User: The target is a resolvase from Cyanophyceae.

Target sequence: MLLSVEAVQKYLNRSRASVYRYANTDPDLLTPPYNQTKLNPELRRDKDDALEFRPQEVRRFAEEVLGLHPTIQVQPPEETLTHDLMRQMLQELRAIRQLLEGRE

Starting nanobody, numbered sequentially: EVQLQASGGGLVQAGGSLRLSCAASGSVFEIYNDAWYRQSPGKERELVAKSKDGKSSYADSVKGRFTISNDAAKNTVDLQMNSLKPEDTAVYYCNARVFYYSGGSYEARFVWGQGTQVTVSS

Co-folded model of the target and the binder:
Amino acid sequence: MLLSVEAVQKYLNRSRASVYRYANTDPDLLTPPYNQTKLNPELRRDKDDALEFRPQEVRRFAEEVLGLHPTIQVQPPEETLTHDLMRQMLQELRAIRQLLEGRE
Amino acid sequence: EVQLQASGGGLVQAGGSLRLSCAASGSVFEIYNDAWYRQSPGKERELVAKSKDGKSSYADSVKGRFTISNDAAKNTVDLQMNSLKPEDTAVYYCNARVFYYSGGSYEARFVWGQGTQVTVSS
């Protein structure tokens, strides 16, 4: 489930203006390259689509950029490898593919 | 190169039904934010249906007749088309956000399917 700007405000306890400032957006690019110092939104089909965020990315930004560590990270019961790759994809999509091939 | 392959088109009489399917080729991990578009000769491509997070929306001209769905296990996006009319005649294209592995890298982008012709005769 994607998080709206409003939901991110609530999760981060930050103003709407702050969330827009964090967001990795660009006036000239619909999808700017991943930026680990920013809050990277989900890919949009059109510039008129609302900004939305994956919960994992909001968590990453909170922990790695804002320094918020309110909870111990709990691994999903399904798989640890997929979780690690999602995290790496949000930071550097290129690297995640190399890690998965041949490494289960 | 990931590709989306649309199939299920053909010739059908008015009032009939068709089910279109769009399947991803390659090492695909996720299909998300799926949509179907159509294009008749001399017209612009128009959105027919889209789906995201369990919510679907439809063009007014197809509401109640068409149903978009997906199958995560098969990595397919489907369009069930009922009560077809001659004005539904068009090439149908799928479009979705695809997370995939290609050329040693993981990528996510919107990918267009190759079209499938639907022809509805009177």

Reply: Every structure and binding outcome here is computed rather than measured.

User: Will the target be bound less tightly after N33S?

Reply: Yes, less tightly, by prediction. In the binder's CDR1, Asn33 hydrogen-bonds to target Arg45, with a backbone bond as well. With serine, which may be too short to keep that arrangement, no reliable binding position emerges. The starting design remains the current lead, the base for each round until something beats it.

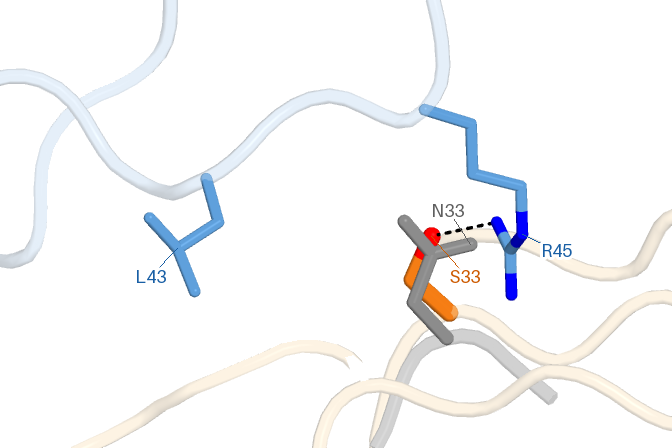
N33S, with the old side chain gray, the new one orange, and target Leu43 and Arg45 blue. Dashes in these pictures mark polar contacts in a single prediction; a bond that most other predictions lack is treated as absent in the text.

User: Weaker or stronger: the binder with R97K and Y106W?

Reply: Predicted weaker. In CDR3, Arg97 forms a salt bridge with target Glu42, and Tyr106 rests against target Leu100. The variant cannot be placed with confidence, and neither change can be blamed alone.

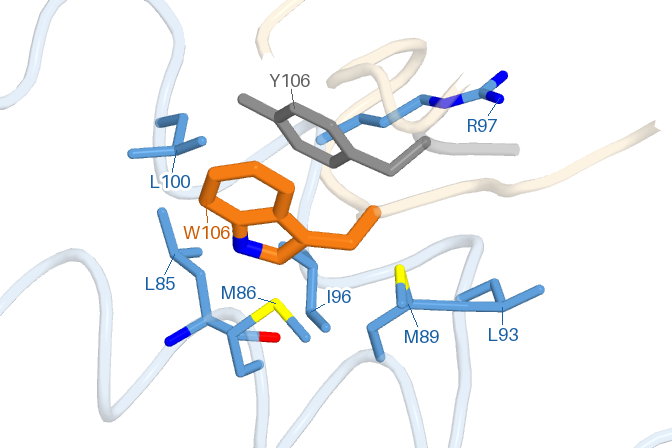
Y106W overlaid on the earlier pose, near target Met89, Ile96 and Leu100.

User: Is R97S alone likely to hurt the interaction?

Reply: Yes, it likely hurts. Serine removes a positive charge near target Arg54, but gives up the bridge to target Glu42 and the long side chain lying against Leu43. The complex becomes uncertain, suggesting those losses dominate in this setting.

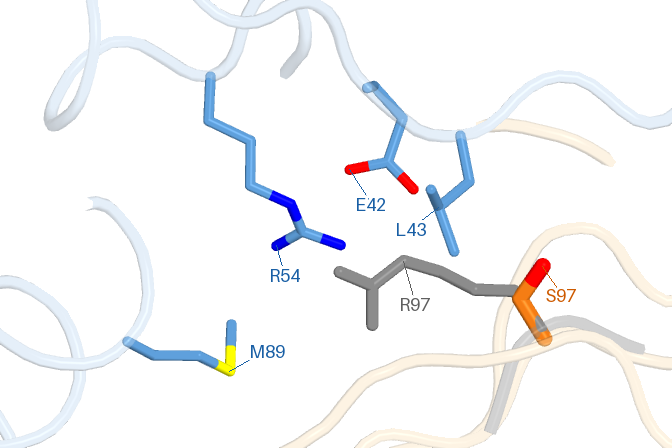
R97S overlaid on the earlier pose, near target Glu42, Leu43 and Arg54.

User: Could K52R with D53S weaken the interaction?

Reply: Unlikely; this CDR2 pair should strengthen it. Binder Arg52 keeps lysine's salt bridge to target Glu52, adds one to Asp49 and hydrogen-bonds to the Ala50 backbone. Binder residue 53 trades contact with target Met1 for a hydrogen bond to Glu52. Arginine's broad charged tip and the removal of an acid plausibly both suit this acidic patch. The variant, which docks differently, becomes the current lead.

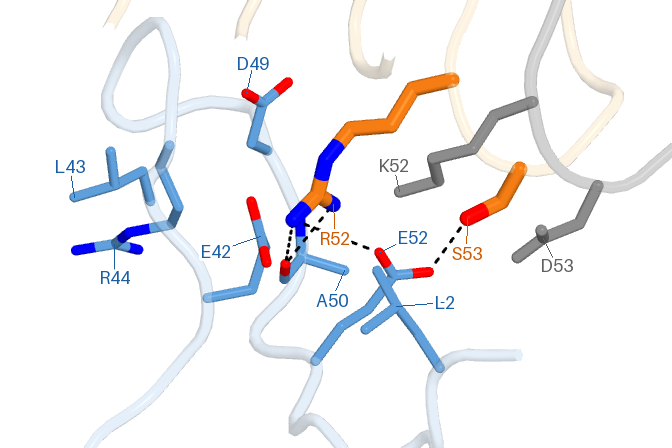
K52R and D53S beside target Asp49, Ala50 and Glu52.

User: Will the target be held less tightly after Y106R?

Reply: Yes, a looser hold is predicted. Binder Tyr106 now lies against target His83 and hydrogen-bonds to it. With arginine the binder shifts, and a backbone bond to target Arg54 apparently fails to make up for those contacts.

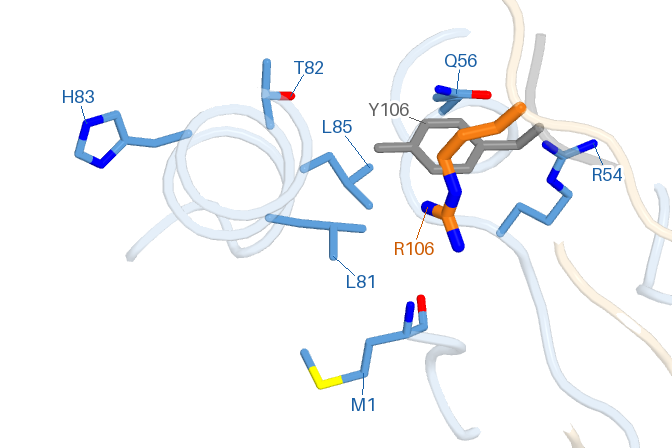
Y106R with target Arg54 and His83.

User: Weaker or stronger with F29E and R97F?

Reply: Much weaker, as modelled, with no dependable placement. Binder Phe29 had touched target Thr82 and Met86, a surface that may disfavor a charge. Phenylalanine at binder position 97 cannot bridge to target Glu42. Either loss could matter.

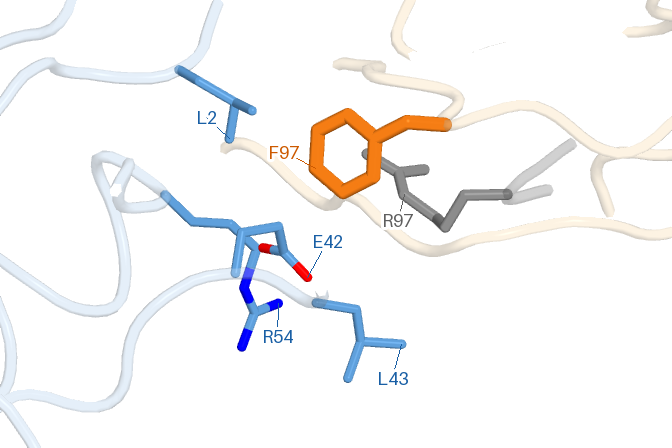
R97F with target Glu42, Leu43 and Arg54.

User: Are N95H and Y106K likely to hurt?

Reply: Yes, they likely do. Binder His95 keeps asparagine's hydrogen bonding to target Arg45, while Lys106 exchanges target His83 for a salt bridge to Asp84. The shifted binder also pairs its Lys50 with target Asp48. These contacts don't explain the decline.

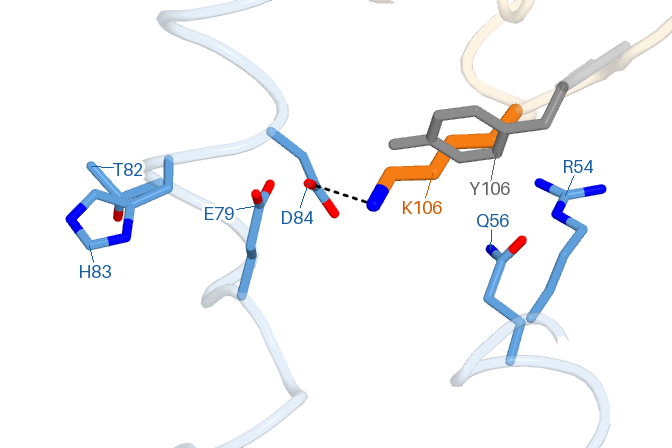
Y106K with target His83 and Asp84.

User: Could F29Y, Y32E and R97S together weaken the interaction?

Reply: Unlikely; they should strengthen it, and they enter the current lead. The binder shifts, and its Ser97 hydrogen-bonds to target Glu42 and Arg54, where arginine had brought like charges together. Binder Asn33 loses its bond to target Asp49 but gains bonds to Glu42 and the Leu43 backbone. Binder Tyr29 has no consistent partner, and Glu32 still touches target Leu2 but lacks tyrosine's bond to Glu52. Since R97S fared worse alone earlier, its value seems to depend on the surrounding changes.

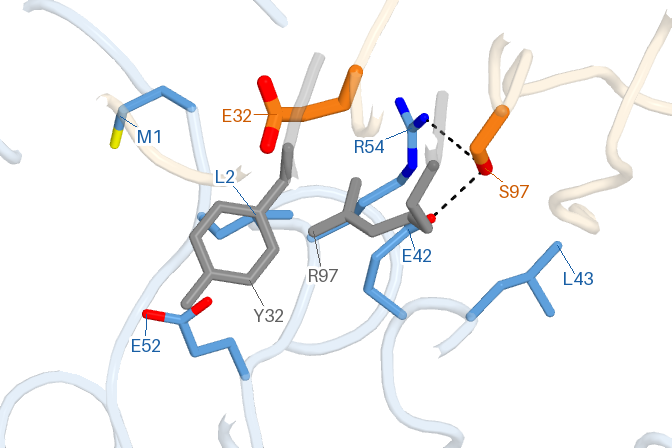
R97S and Y32E with target Leu2, Glu42 and Arg54.

User: Will binding be less tight after N95Y and S105A?

Reply: Yes, far less tight in the prediction, which finds no convincing fit. Binder Asn95 hydrogen-bonds to target Arg45, whereas binder Ser105 makes no lasting contact. That makes the bulky tyrosine the likelier cause, though this round doesn't isolate it.

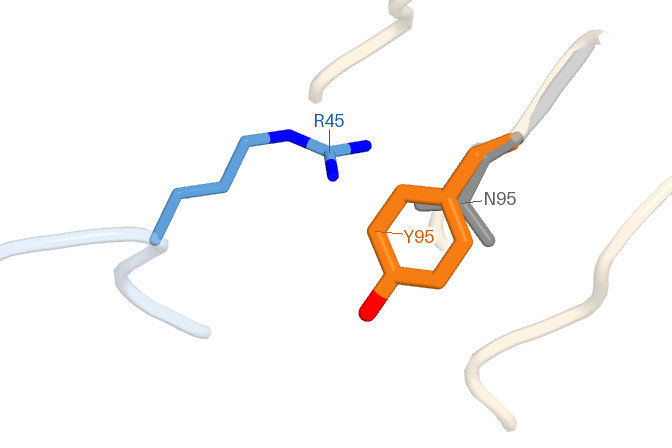
N95Y overlaid on the earlier pose, beside target Arg45.

User: Weaker or stronger: the binder with R52E, S97G and F110S?

Reply: Predicted far weaker, with the docking unresolved. Glutamate puts a negative charge where arginine met target Asp49 and Glu52. Glycine removes the hydroxyl by target Glu42 and Arg54, and serine replaces the ring covering target Leu43 and Arg45. All could contribute.

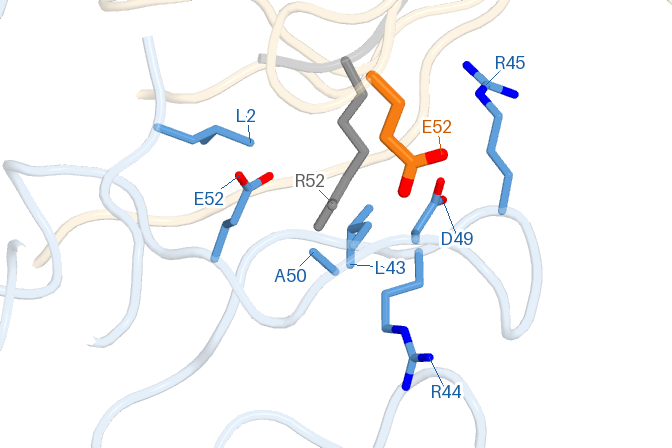
R52E overlaid on the earlier pose, near target Asp49 and Glu52.

User: Would E30K with R52K be likely to hurt?

Reply: Yes, severe harm is expected, and no trustworthy complex results. Binder Arg52 hydrogen-bonds to the target backbone at Glu42, Leu43 and Ala50, a network lysine probably cannot span despite its matching charge. E30K also reverses the charge of a residue bonded to target Met1 and Arg54, so the blame may be shared.

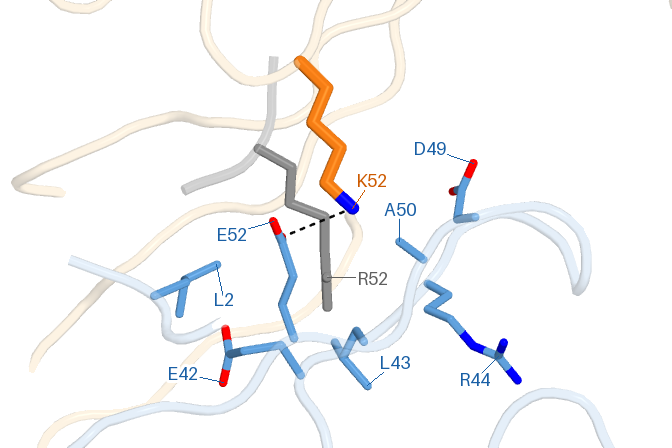
R52K with target Glu42, Leu43, Ala50 and Glu52.

User: Could A108L weaken the interaction?

Reply: Unlikely; it should strengthen it greatly. Ala108 in CDR3 only grazes target Leu43, while leucine nestles against target Tyr34, Leu43 and Arg54, apparently filling space with nonpolar surface. Binder Phe99 also gains contact with target Tyr34, and binder Tyr106 a backbone bond to target Gln36. This becomes the current lead.

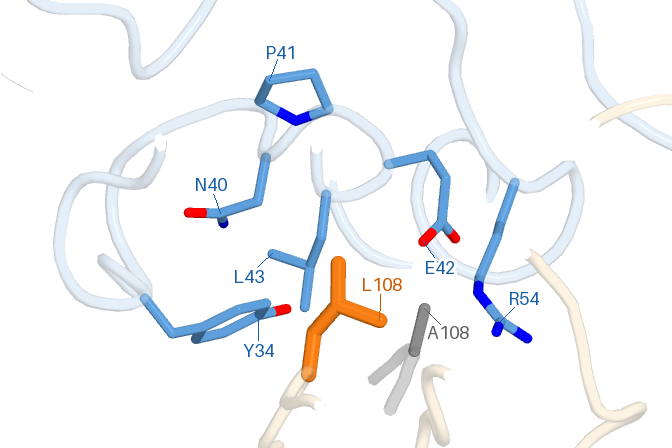
A108L with target Tyr34, Leu43 and Arg54.

User: Will the target be bound less tightly after S105D, L108I and F110Y?

Reply: Yes, much less tightly by prediction, with no clear binding mode. Isoleucine's earlier branching may fit leucine's site poorly, tyrosine adds a hydroxyl to the ring against target Leu43 and Arg45, and aspartate adds charge where serine brushed target Gln36. Their effects can't be separated.

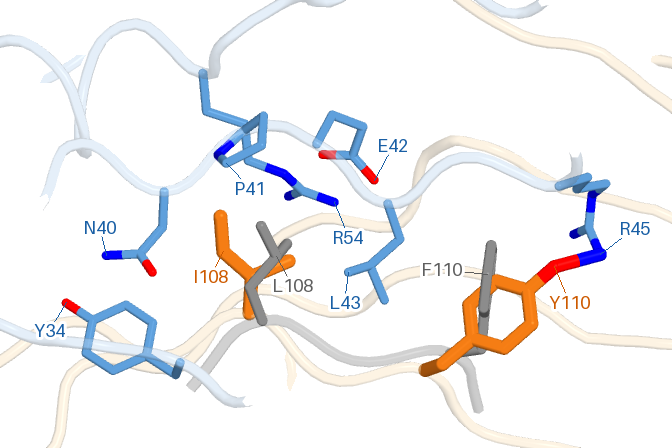
L108I and F110Y with target Tyr34, Leu43 and Arg45.

User: Weaker or stronger with Y101R?

Reply: Neither, as computed. Binder Tyr101 leans on target Arg103, while arginine finds no stable partner, so that contact seems dispensable. The current lead keeps tyrosine.

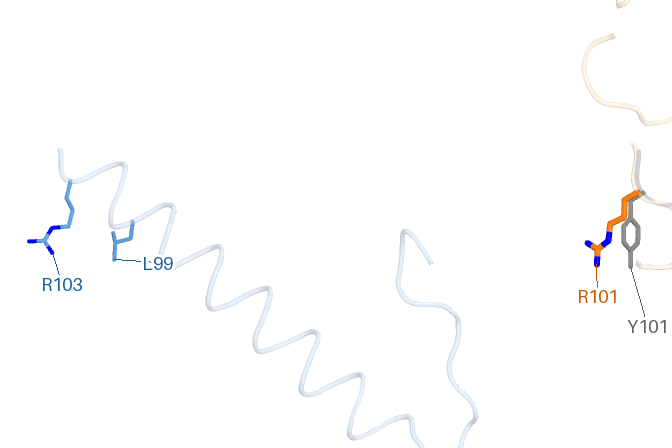
Y101R with target Leu99 and Arg103.

User: Is E32D likely to hurt the interaction?

Reply: No, it is expected to stay about the same. Both acids touch target Leu2, suggesting the shorter reach is enough. The current lead keeps Glu32.

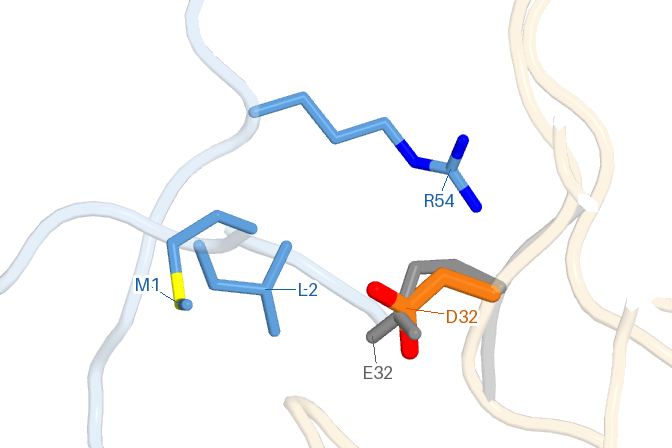
E32D, with the old binder overlaid on the new pose, near target Met1, Leu2 and Arg54.

User: Could R52N, S97A and L108T weaken the interaction?

Reply: Yes, a large loss is predicted, leaving the binder's position in doubt. Asparagine cannot form the salt bridge to target Glu52, alanine lacks the hydroxyl facing target Glu42 and Arg54, and threonine offers target Tyr34 and Leu43 less nonpolar surface. Each one's share is unknown.

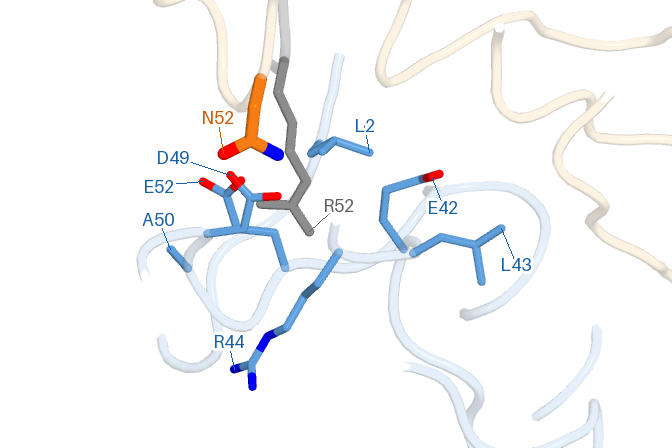
R52N overlaid on the earlier pose, near target Asp49, Ala50 and Glu52.

User: Which design comes out best overall?

Reply: The one carrying F29Y, Y32E, K52R, D53S, R97S and A108L. It is predicted to bind far better than the start, with a confidently modelled interface.

Its sequence: EVQLQASGGGLVQAGGSLRLSCAASGSVYEIENDAWYRQSPGKERELVAKSRSGKSSYADSVKGRFTISNDAAKNTVDLQMNSLKPEDTAVYYCNASVFYYSGGSYELRFVWGQGTQVTVSS

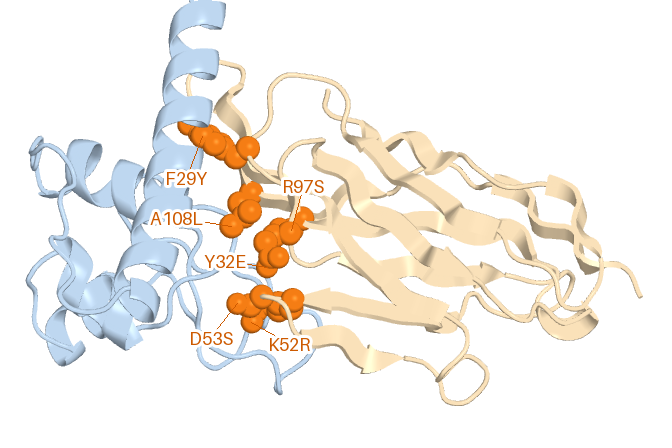
The final complex, with the target pale blue, the binder pale orange and side chains that differ from the start as orange spheres.

User: What does this target want from a binder?

Reply: The predictions favor a hydrogen-bond network along the target's Glu42 to Arg54 stretch, flanked by nonpolar packing. At binder position 52 they favor arginine, which reaches both target Glu52 and the loop's backbone. Binder Asn33 and Asn95 provide compact polar groups for target Arg45. A small hydroxyl at binder position 97 suits target Glu42 and Arg54, though it was favored only alongside other changes.

The clearest single gain is leucine at binder position 108, against target Tyr34, Leu43 and Arg54, with binder Phe110 covering target Leu43 and Arg45 nearby. Binder positions 32 and 101 tolerate the replacements tried.

The predictions argue against shortening binder Asn33. Less directly, since these changes came in combinations, they also disfavor replacing its Arg52, putting a ring at 95, making 30 positive, or altering the shape or polarity of Leu108 and Phe110.